Refining an antibody against a barstar domain protein

The starting design is an antibody Fv that sits across both strands and helices of its target, a barstar (barnase inhibitor) domain-containing protein from Micromonosporaceae. The heavy chain lies mostly against the strands, and the light chain against a neighbouring helix and loop.

Target sequence: MREAGTVNVVIDGRFILDEADLHRRLAGALGYGPYYCHDLDDLGRRLASGDPRPLQLVWIYAASLRLALGLELYDRYVRTLEEIEATDVGRDWNERFIFRVFE

Starting design: VH: QVQLQQSGAELVRPGASVTLSCKASGYTFTDLEIHWVKQTPVHGLEWIGTIFPEPDKTAYNQKFKGKAILTAGKSSSTAYMELRSLTSEDSAVYYCTGFDFRGTYWGQGTLVTVSA VL: DVVMTQTPLSLPVSLGDQASISCRSSQSLYFANGVHNLHWYLQKPGQSPNLLIYKASYRASGVPDRFSGSGSGTDFTLKISRVEAEDLGVYFCSQDRHTPITFGGGTKLEIK

Co-folded model of the target and the binder:
Amino acid sequence: MREAGTVNVVIDGRFILDEADLHRRLAGALGYGPYYCHDLDDLGRRLASGDPRPLQLVWIYAASLRLALGLELYDRYVRTLEEIEATDVGRDWNERFIFRVFE
Amino acid sequence: QVQLQQSGAELVRPGASVTLSCKASGYTFTDLEIHWVKQTPVHGLEWIGTIFPEPDKTAYNQKFKGKAILTAGKSSSTAYMELRSLTSEDSAVYYCTGFDFRGTYWGQGTLVTVSA
Amino acid sequence: DVVMTQTPLSLPVSLGDQASISCRSSQSLYFANGVHNLHWYLQKPGQSPNLLIYKASYRASGVPDRFSGSGSGTDFTLKISRVEAEDLGVYFCSQDRHTPITFGGGTKLEIK
């Protein structure tokens, strides 16, 4: 159980230009294939269904990411990801999605 | 399973710098998120900052920008914290700790004493 | 910064007593779906902190069920139903809902 069960994905907000750019980064890091729709609905469905698990997704310089996405869109992403993490609370560590944000 | 082994106690003079180390084992180092925490009787526990060994990124508590510099050596599976321009207020126990989906893992702490 | 205020600072008890420790935050720690980003640690003498309770009410692996956490919003409580000698030490709450991560000042649980 030791090995590649853990995926730690860091998104540096300073290097994200817009929503499309965020999804390109996420698709590559999460191993999503060509049928990934590059939108919040599909991201949310995949993460909620456990694709992948375990996963730690970390946003750093998130103020820059918020600027790149705009407040409303940023808040929708954050809310969705937080709700998915909250659903996993109490599960075994190798079944969890963890979301962390650093300004 | 994850183990964080910190370097030994330091006795240093004001104005000097010191580098503390935190060696990780029992897990792939580049997948760790490593935090540094200061503990003093006066201020309790204070988060200093976080380093992600891959892609070698840092995030700092504003209070500690300029005081602490976090780096990592991937080949040695070791995180480092340099404390600069030491004063008596830097005397503390410093912990490295891993926060991830497995929970939290703490090193044993390194005592730094700054004395003339 | 979110200020975390613990009471009491010192809690003398006899073995077998129930103990209760309060933690209040200066901002809501509500995360989502009833979950709060409030955690409890125990630091035994000469040791580093160890996680007891995460997300306000979930016991960490290996933590006895005599430990329980409750609360919401800005007010949280850690309870120990029957204090044992191994429970002595300093208890800290922490929050990671808001940056920077902050900690309470600690509550020393000690024998009368």

Every structure and binding effect described here is a computed prediction, with no measurement behind it. Numbering runs sequentially along each chain, without an antibody scheme. Antibody residues are marked heavy or light, and all others belong to the target.

At the start, heavy Phe52 rests on a hydrophobic patch formed by target Val10, Val58, Ile60 and Phe102. Heavy Glu33 and light Asp96 form salt bridges with target Arg100, while light Arg97 and light Lys55 pair with Glu82 and Glu85 on the helix. Each new design is built from the best so far, called the reference, and compared with it.

What do heavy Thr28Ser, heavy Phe101Tyr and light Tyr58Gly do together? Predicted affinity is higher, and this design becomes the reference. The pose shifts, and heavy residue 101 in CDR-H3, now bearing a hydroxyl, keeps target Pro54 but trades Gln56, Trp93 and Ile98 for Val7. Light Gly58 gives up Val89 and Gly90, while heavy residue 28 has no steady contact in either form. The gain cannot be assigned to any one mutation.

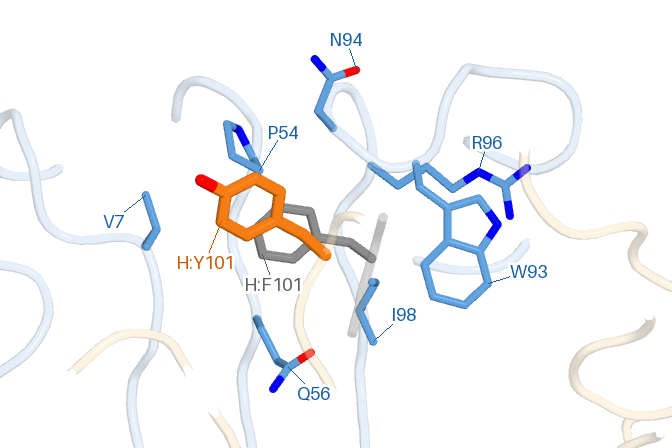
Heavy Phe101Tyr near target Val7, Pro54 and Trp93, with the old side chain gray, the new one orange and target residues blue. Throughout, dashed lines are the polar contacts of just the one model drawn; the text counts only contacts that most of the models share.

How does heavy Pro55Gln fare in CDR-H2? Predicted affinity is about the same, so the reference stands. Glutamine lies against target Val10 as proline did, and its amide finds no new partner.

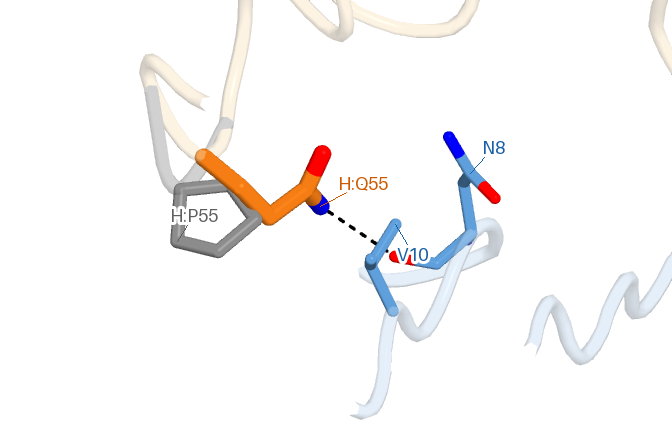
Heavy Pro55Gln beside target Asn8 and Val10.

What about heavy Lys57Leu, in the same loop? This design is predicted to bind worse and is dropped. Lysine lay against target Ile60 and formed a salt bridge with Asp12. Leucine cannot pair charges, but the variant could not be placed reliably on the target, so the cause remains uncertain.

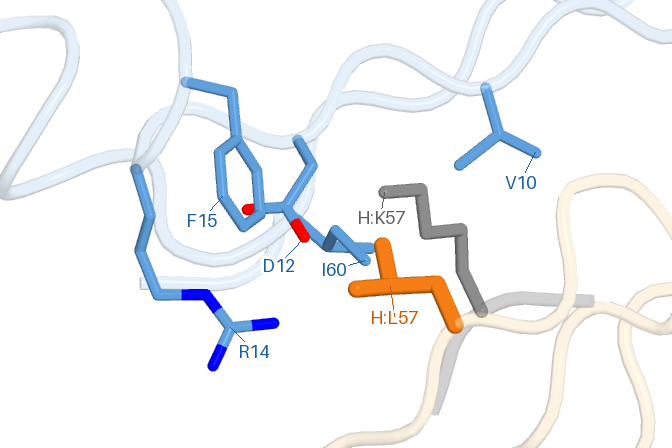
Heavy Lys57Leu, laid onto the earlier design's pose, near target Asp12, Arg14 and Ile60.

What happens when heavy Thr58Ala is paired with heavy Tyr101Phe? Predicted affinity is lower, and neither is kept. Heavy residue 58 only grazes the target around Tyr61, before and after. Heavy Phe101 retains Val7 and Pro54 and adds Asn94, while contacts rearrange elsewhere in both chains. These changes offer no clear explanation.

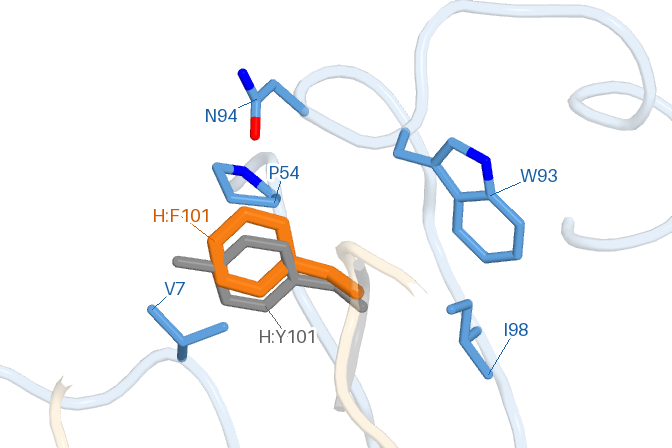
Heavy Tyr101Phe among target Val7, Pro54 and Asn94.

Does light Phe31Ile, in CDR-L1, make a difference? It is predicted to bind better and becomes the reference. The ring touched target Val78, Glu82, Phe99 and Val101, whereas isoleucine touches only Glu82. Heavy chain contacts also rearrange, with heavy Trp47 and heavy Ala59 reaching target Phe102. The smaller side chain may let the rest of the antibody settle more comfortably.

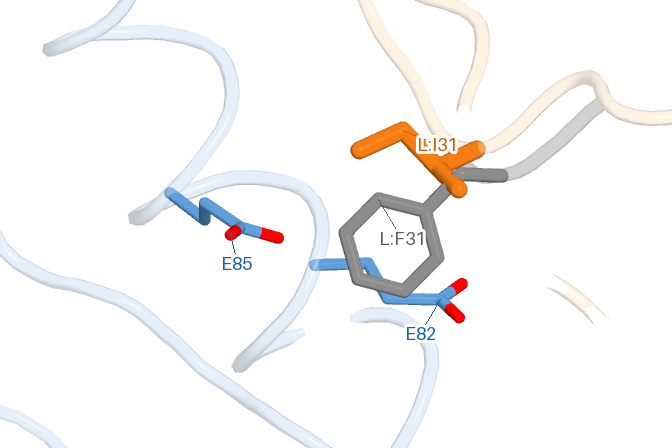
Light Phe31Ile by target Glu82 and Glu85, with the old binder laid onto the new pose.

What comes of heavy Thr30Leu with light Gly58Tyr? The pair has higher predicted affinity, and both carry forward. The restored tyrosine in CDR-L2 again covers target Val89 and Gly90, where the target glycine should leave room for a flat ring. Heavy residue 30 merely brushes Asn8 in either form. The tyrosine makes the more visible change, but this design does not separate their effects.

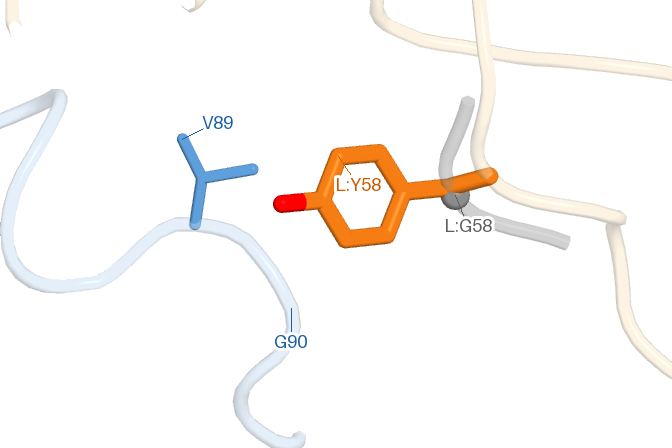
Light Gly58Tyr against target Val89 and Gly90.

What if that position alone changes, through light Tyr58Arg? The result is predicted to bind worse, so tyrosine stays. Arginine still reaches target Val89 but loses Gly90. A flexible, charged side chain probably covers this uncharged stretch of loop less well than a ring does.

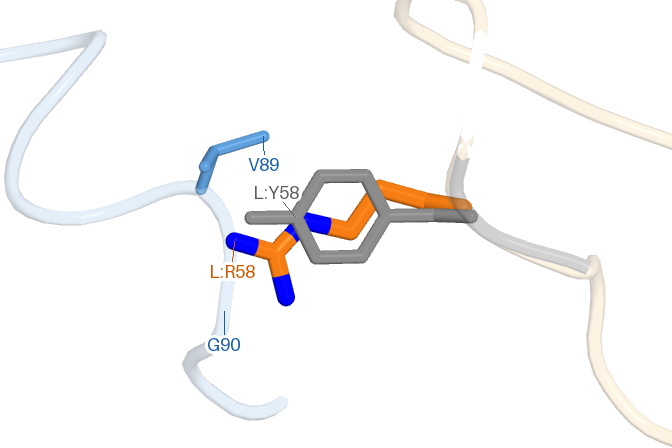
Light Tyr58Arg next to target Val89 and Gly90.

How do heavy Tyr27Phe, heavy Leu32Phe and light Lys55Arg fare as a set? Predicted affinity is far lower, and the reference is unchanged. Heavy Leu32 made a backbone hydrogen bond to target Asn8, which phenylalanine hardly reaches. Light Arg55 preserves the salt bridge to Glu85, and heavy residue 27 has no lasting contact either way. The bulkier ring may displace the CDR-H1 backbone, though any of the mutations could contribute.

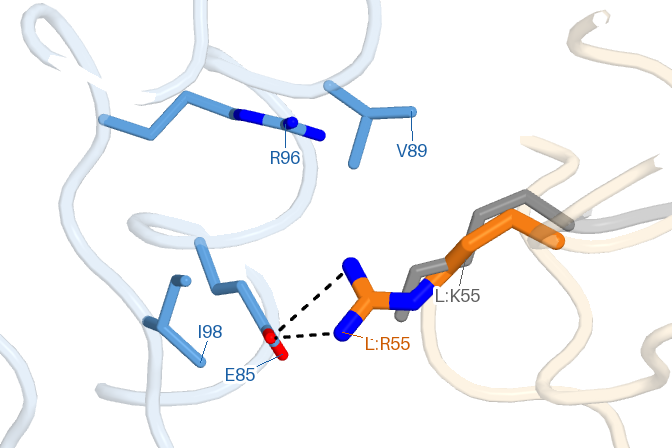
Light Lys55Arg near target Glu85, Val89 and Arg96.

And heavy Asp31Val with heavy Leu32Asn and light Arg97Lys? This combination is predicted to bind far worse and is discarded. Heavy residue 32 again loses its hydrogen bond to target Asn8. Heavy Val31 makes a backbone bond there instead and touches Thr6, where aspartate touched Val7. Light Lys97 keeps the salt bridge to Glu82. An altered alignment of CDR-H1 along the target is one possible cause.

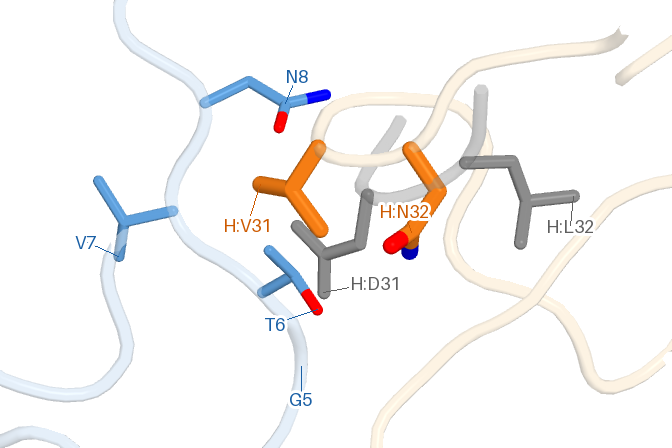
Heavy Asp31Val and heavy Leu32Asn along target Gly5, Thr6, Val7 and Asn8.

What does light Val35Tyr do in CDR-L1? It lowers predicted affinity, so valine remains. Both side chains sit against target Ala86 and Val89, and the much larger tyrosine finds no additional partner. Contacts are even gained elsewhere, so they do not readily explain the loss.

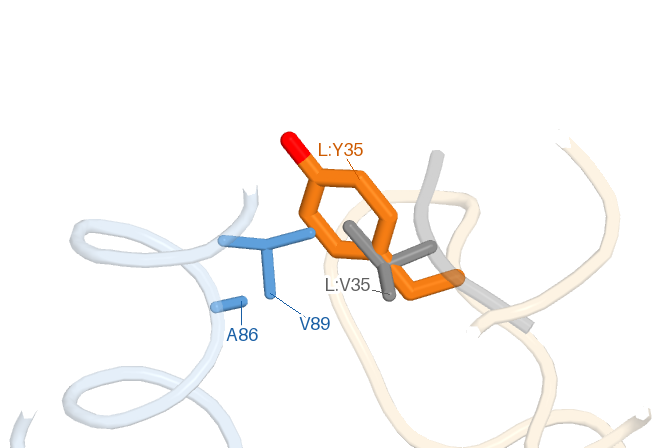
Light Val35Tyr beside target Ala86 and Val89.

What happens when light Ile31Phe brings back the starting residue? Predicted affinity is far lower, and isoleucine is retained. The ring spreads over target Glu82, Glu85 and Ala86, where isoleucine met only Glu82. The swap has now been tested alone in both directions, and each time the predictions prefer the residue that touches less. Perhaps the ring fits against this helix only at some cost to its surroundings.

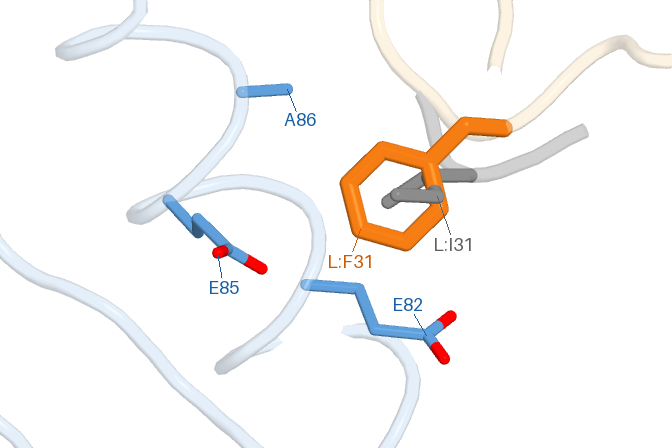
Light Ile31Phe against target Glu82, Glu85 and Ala86.

How does heavy Lys57Val compare with the reference? It is predicted to bind better and takes over that role. Valine keeps target Ile60 but gives up Val10, the Asp12 salt bridge and lysine's close approach to the positive Arg14. Nearby, heavy Phe52 regains Ile60 and heavy Thr58 gains a backbone hydrogen bond to Tyr61. Relief of repulsion may help, but leucine also removed the charge and lost, albeit in an earlier reference. Valine's compact, beta-branched shape may therefore matter too.

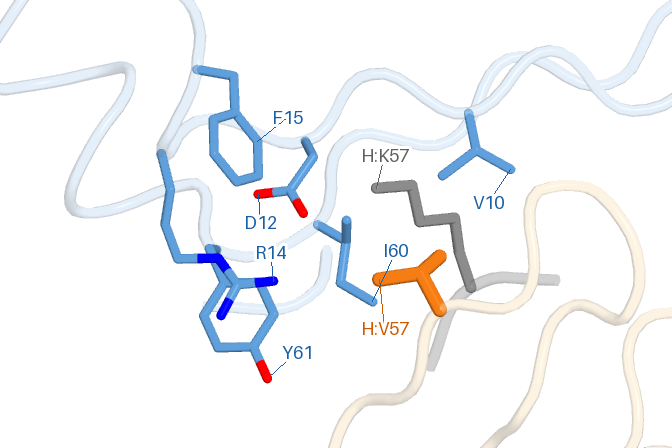
Heavy Lys57Val near target Asp12, Arg14, Ile60 and Tyr61.

What follows from heavy Thr58Gly, heavy Tyr101Phe and light Ala32Pro? Predicted affinity comes out lower, and none is adopted. Heavy Gly58 loses the backbone hydrogen bond to target Tyr61. Heavy Phe101 loses its backbone bond to Asn94 and leans on Trp93 and Ile98 instead, while light Pro32 adds Glu82 to the existing Glu83 contact. The missing bonds are plausible causes, although their effects are not isolated.

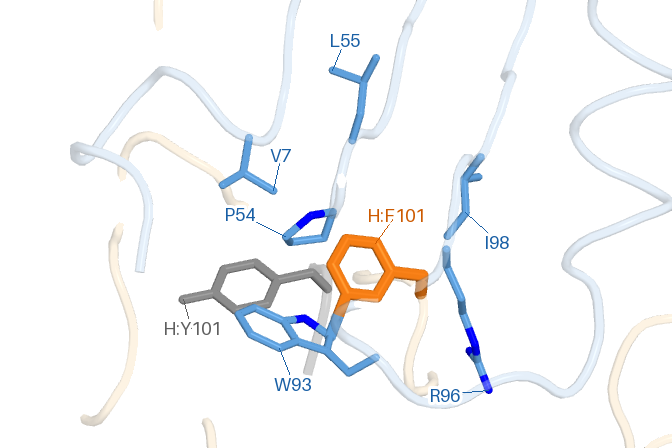
Heavy Tyr101Phe among target Val7, Pro54, Trp93 and Ile98, with the old binder laid onto the new pose.

Where do heavy Asp31Phe, heavy Thr50Tyr and heavy Phe52Ile lead? The design is predicted to bind far worse and is set aside. The pose shifts, and heavy residue 31 exchanges its hydrogen bonds to the backbone of target Gly5, Thr6 and Val7 for contact with Asn8 and a backbone bond to Gln56. Heavy Tyr50 and heavy Ile52 both still touch Phe102, but the isoleucine loses Val10, Val58 and Ile60. Giving up a polar anchor and hydrophobic coverage together probably accounts for much of the drop.

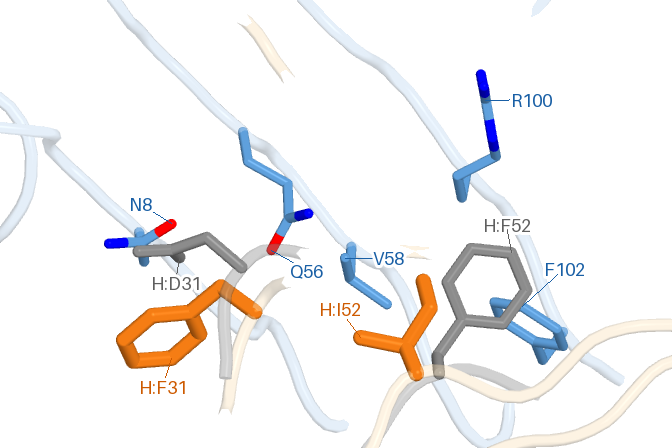
Heavy Asp31Phe and heavy Phe52Ile near target Asn8, Gln56, Val58 and Phe102, with the old binder laid onto the new pose.

What is the effect of heavy Pro55Val? Predicted affinity is lower, so proline stays. Valine still meets target Val10, but over in CDR-H1, heavy Asp31 loses its hydrogen bonds to Gly5 and Thr6. Since glutamine was tolerated earlier, proline itself does not seem essential. Valine's branching close to the backbone may nudge the neighbouring loop.

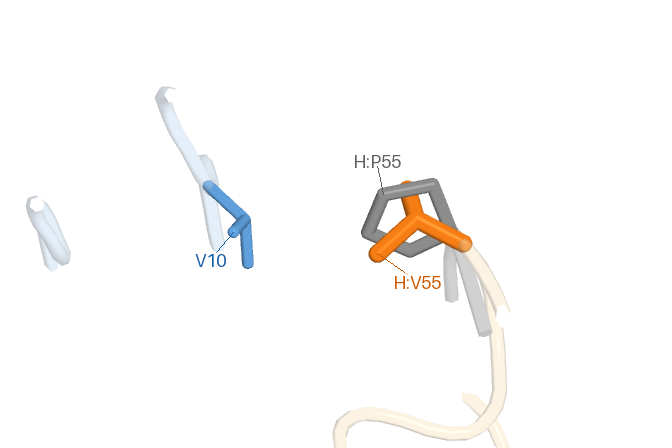
Heavy Pro55Val beside target Val10.

Does heavy Ala59Gly with light Val35Ile change anything? The pair is predicted to bind about as well as the reference, which remains in place. Heavy Ala59 rested on target Ile60 and Phe102, whereas glycine only skims Ile60 and Tyr61. Light Ile35 touches Ala86 and Val89 just as valine did. Both effects could be small, or they could cancel.

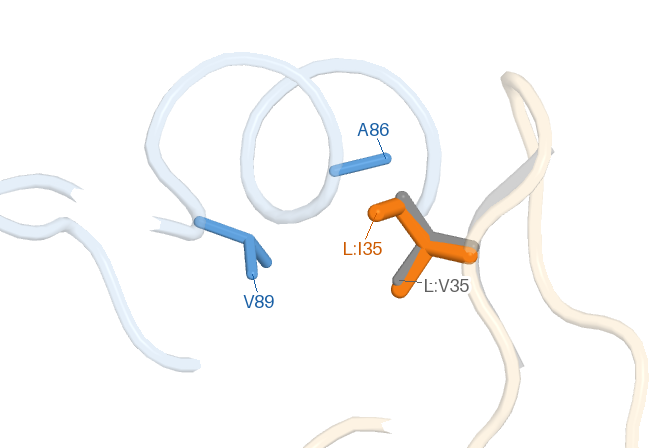
Light Val35Ile against target Ala86 and Val89.

The best design overall is the one that introduced heavy Lys57Val. It also carries heavy Thr28Ser, heavy Thr30Leu, heavy Phe101Tyr and light Phe31Ile, with light Tyr58 back in place. It is predicted to bind far better than the start, and its interface is modelled with confidence.

Final design: VH: QVQLQQSGAELVRPGASVTLSCKASGYSFLDLEIHWVKQTPVHGLEWIGTIFPEPDVTAYNQKFKGKAILTAGKSSSTAYMELRSLTSEDSAVYYCTGFDYRGTYWGQGTLVTVSA VL: DVVMTQTPLSLPVSLGDQASISCRSSQSLYIANGVHNLHWYLQKPGQSPNLLIYKASYRASGVPDRFSGSGSGTDFTLKISRVEAEDLGVYFCSQDRHTPITFGGGTKLEIK

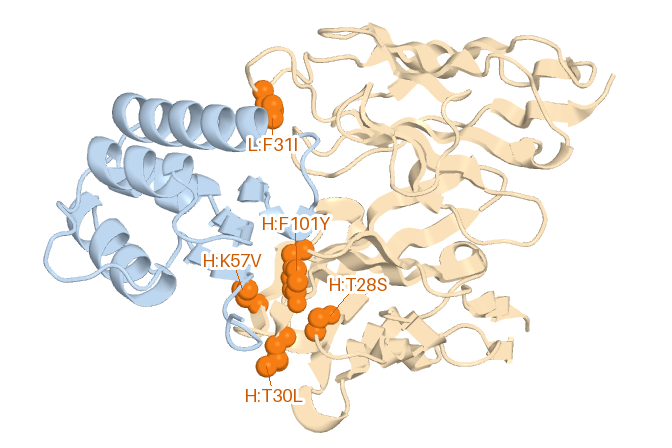
The final complex, with the target pale blue, the antibody pale orange and side chains that differ from the start as orange spheres.

On the target's strands, the predictions favor hydrophobic coverage: an aromatic heavy Phe52 across Val10, Val58, Ile60 and Phe102, a compact heavy Val57 beside it, and proline or glutamine at heavy 55. Around that patch, the best design makes hydrogen bonds through heavy Asp31, heavy Thr58 and heavy Tyr101. Support for these and for heavy Phe52 comes only from combined mutations.

Along the helix and loop, the predictions favor modest aliphatic side chains, with isoleucine at light 31 and valine or perhaps isoleucine at light 35, plus a tyrosine at light 58 over Val89 and Gly90. Complementary charges persist from start to finish, although their removal was never tested: heavy Glu33 and light Asp96 face Arg100, light Arg97 faces Glu82, and light Lys55 faces Glu85.

The predictions argue against aromatic rings at light 31 and light 35, arginine at light 58, valine at heavy 55 and leucine at heavy 57. They also strongly disfavor the combinations that replace heavy Asp31 or heavy Leu32, where CDR-H1 runs along the target from Gly5 to Asn8.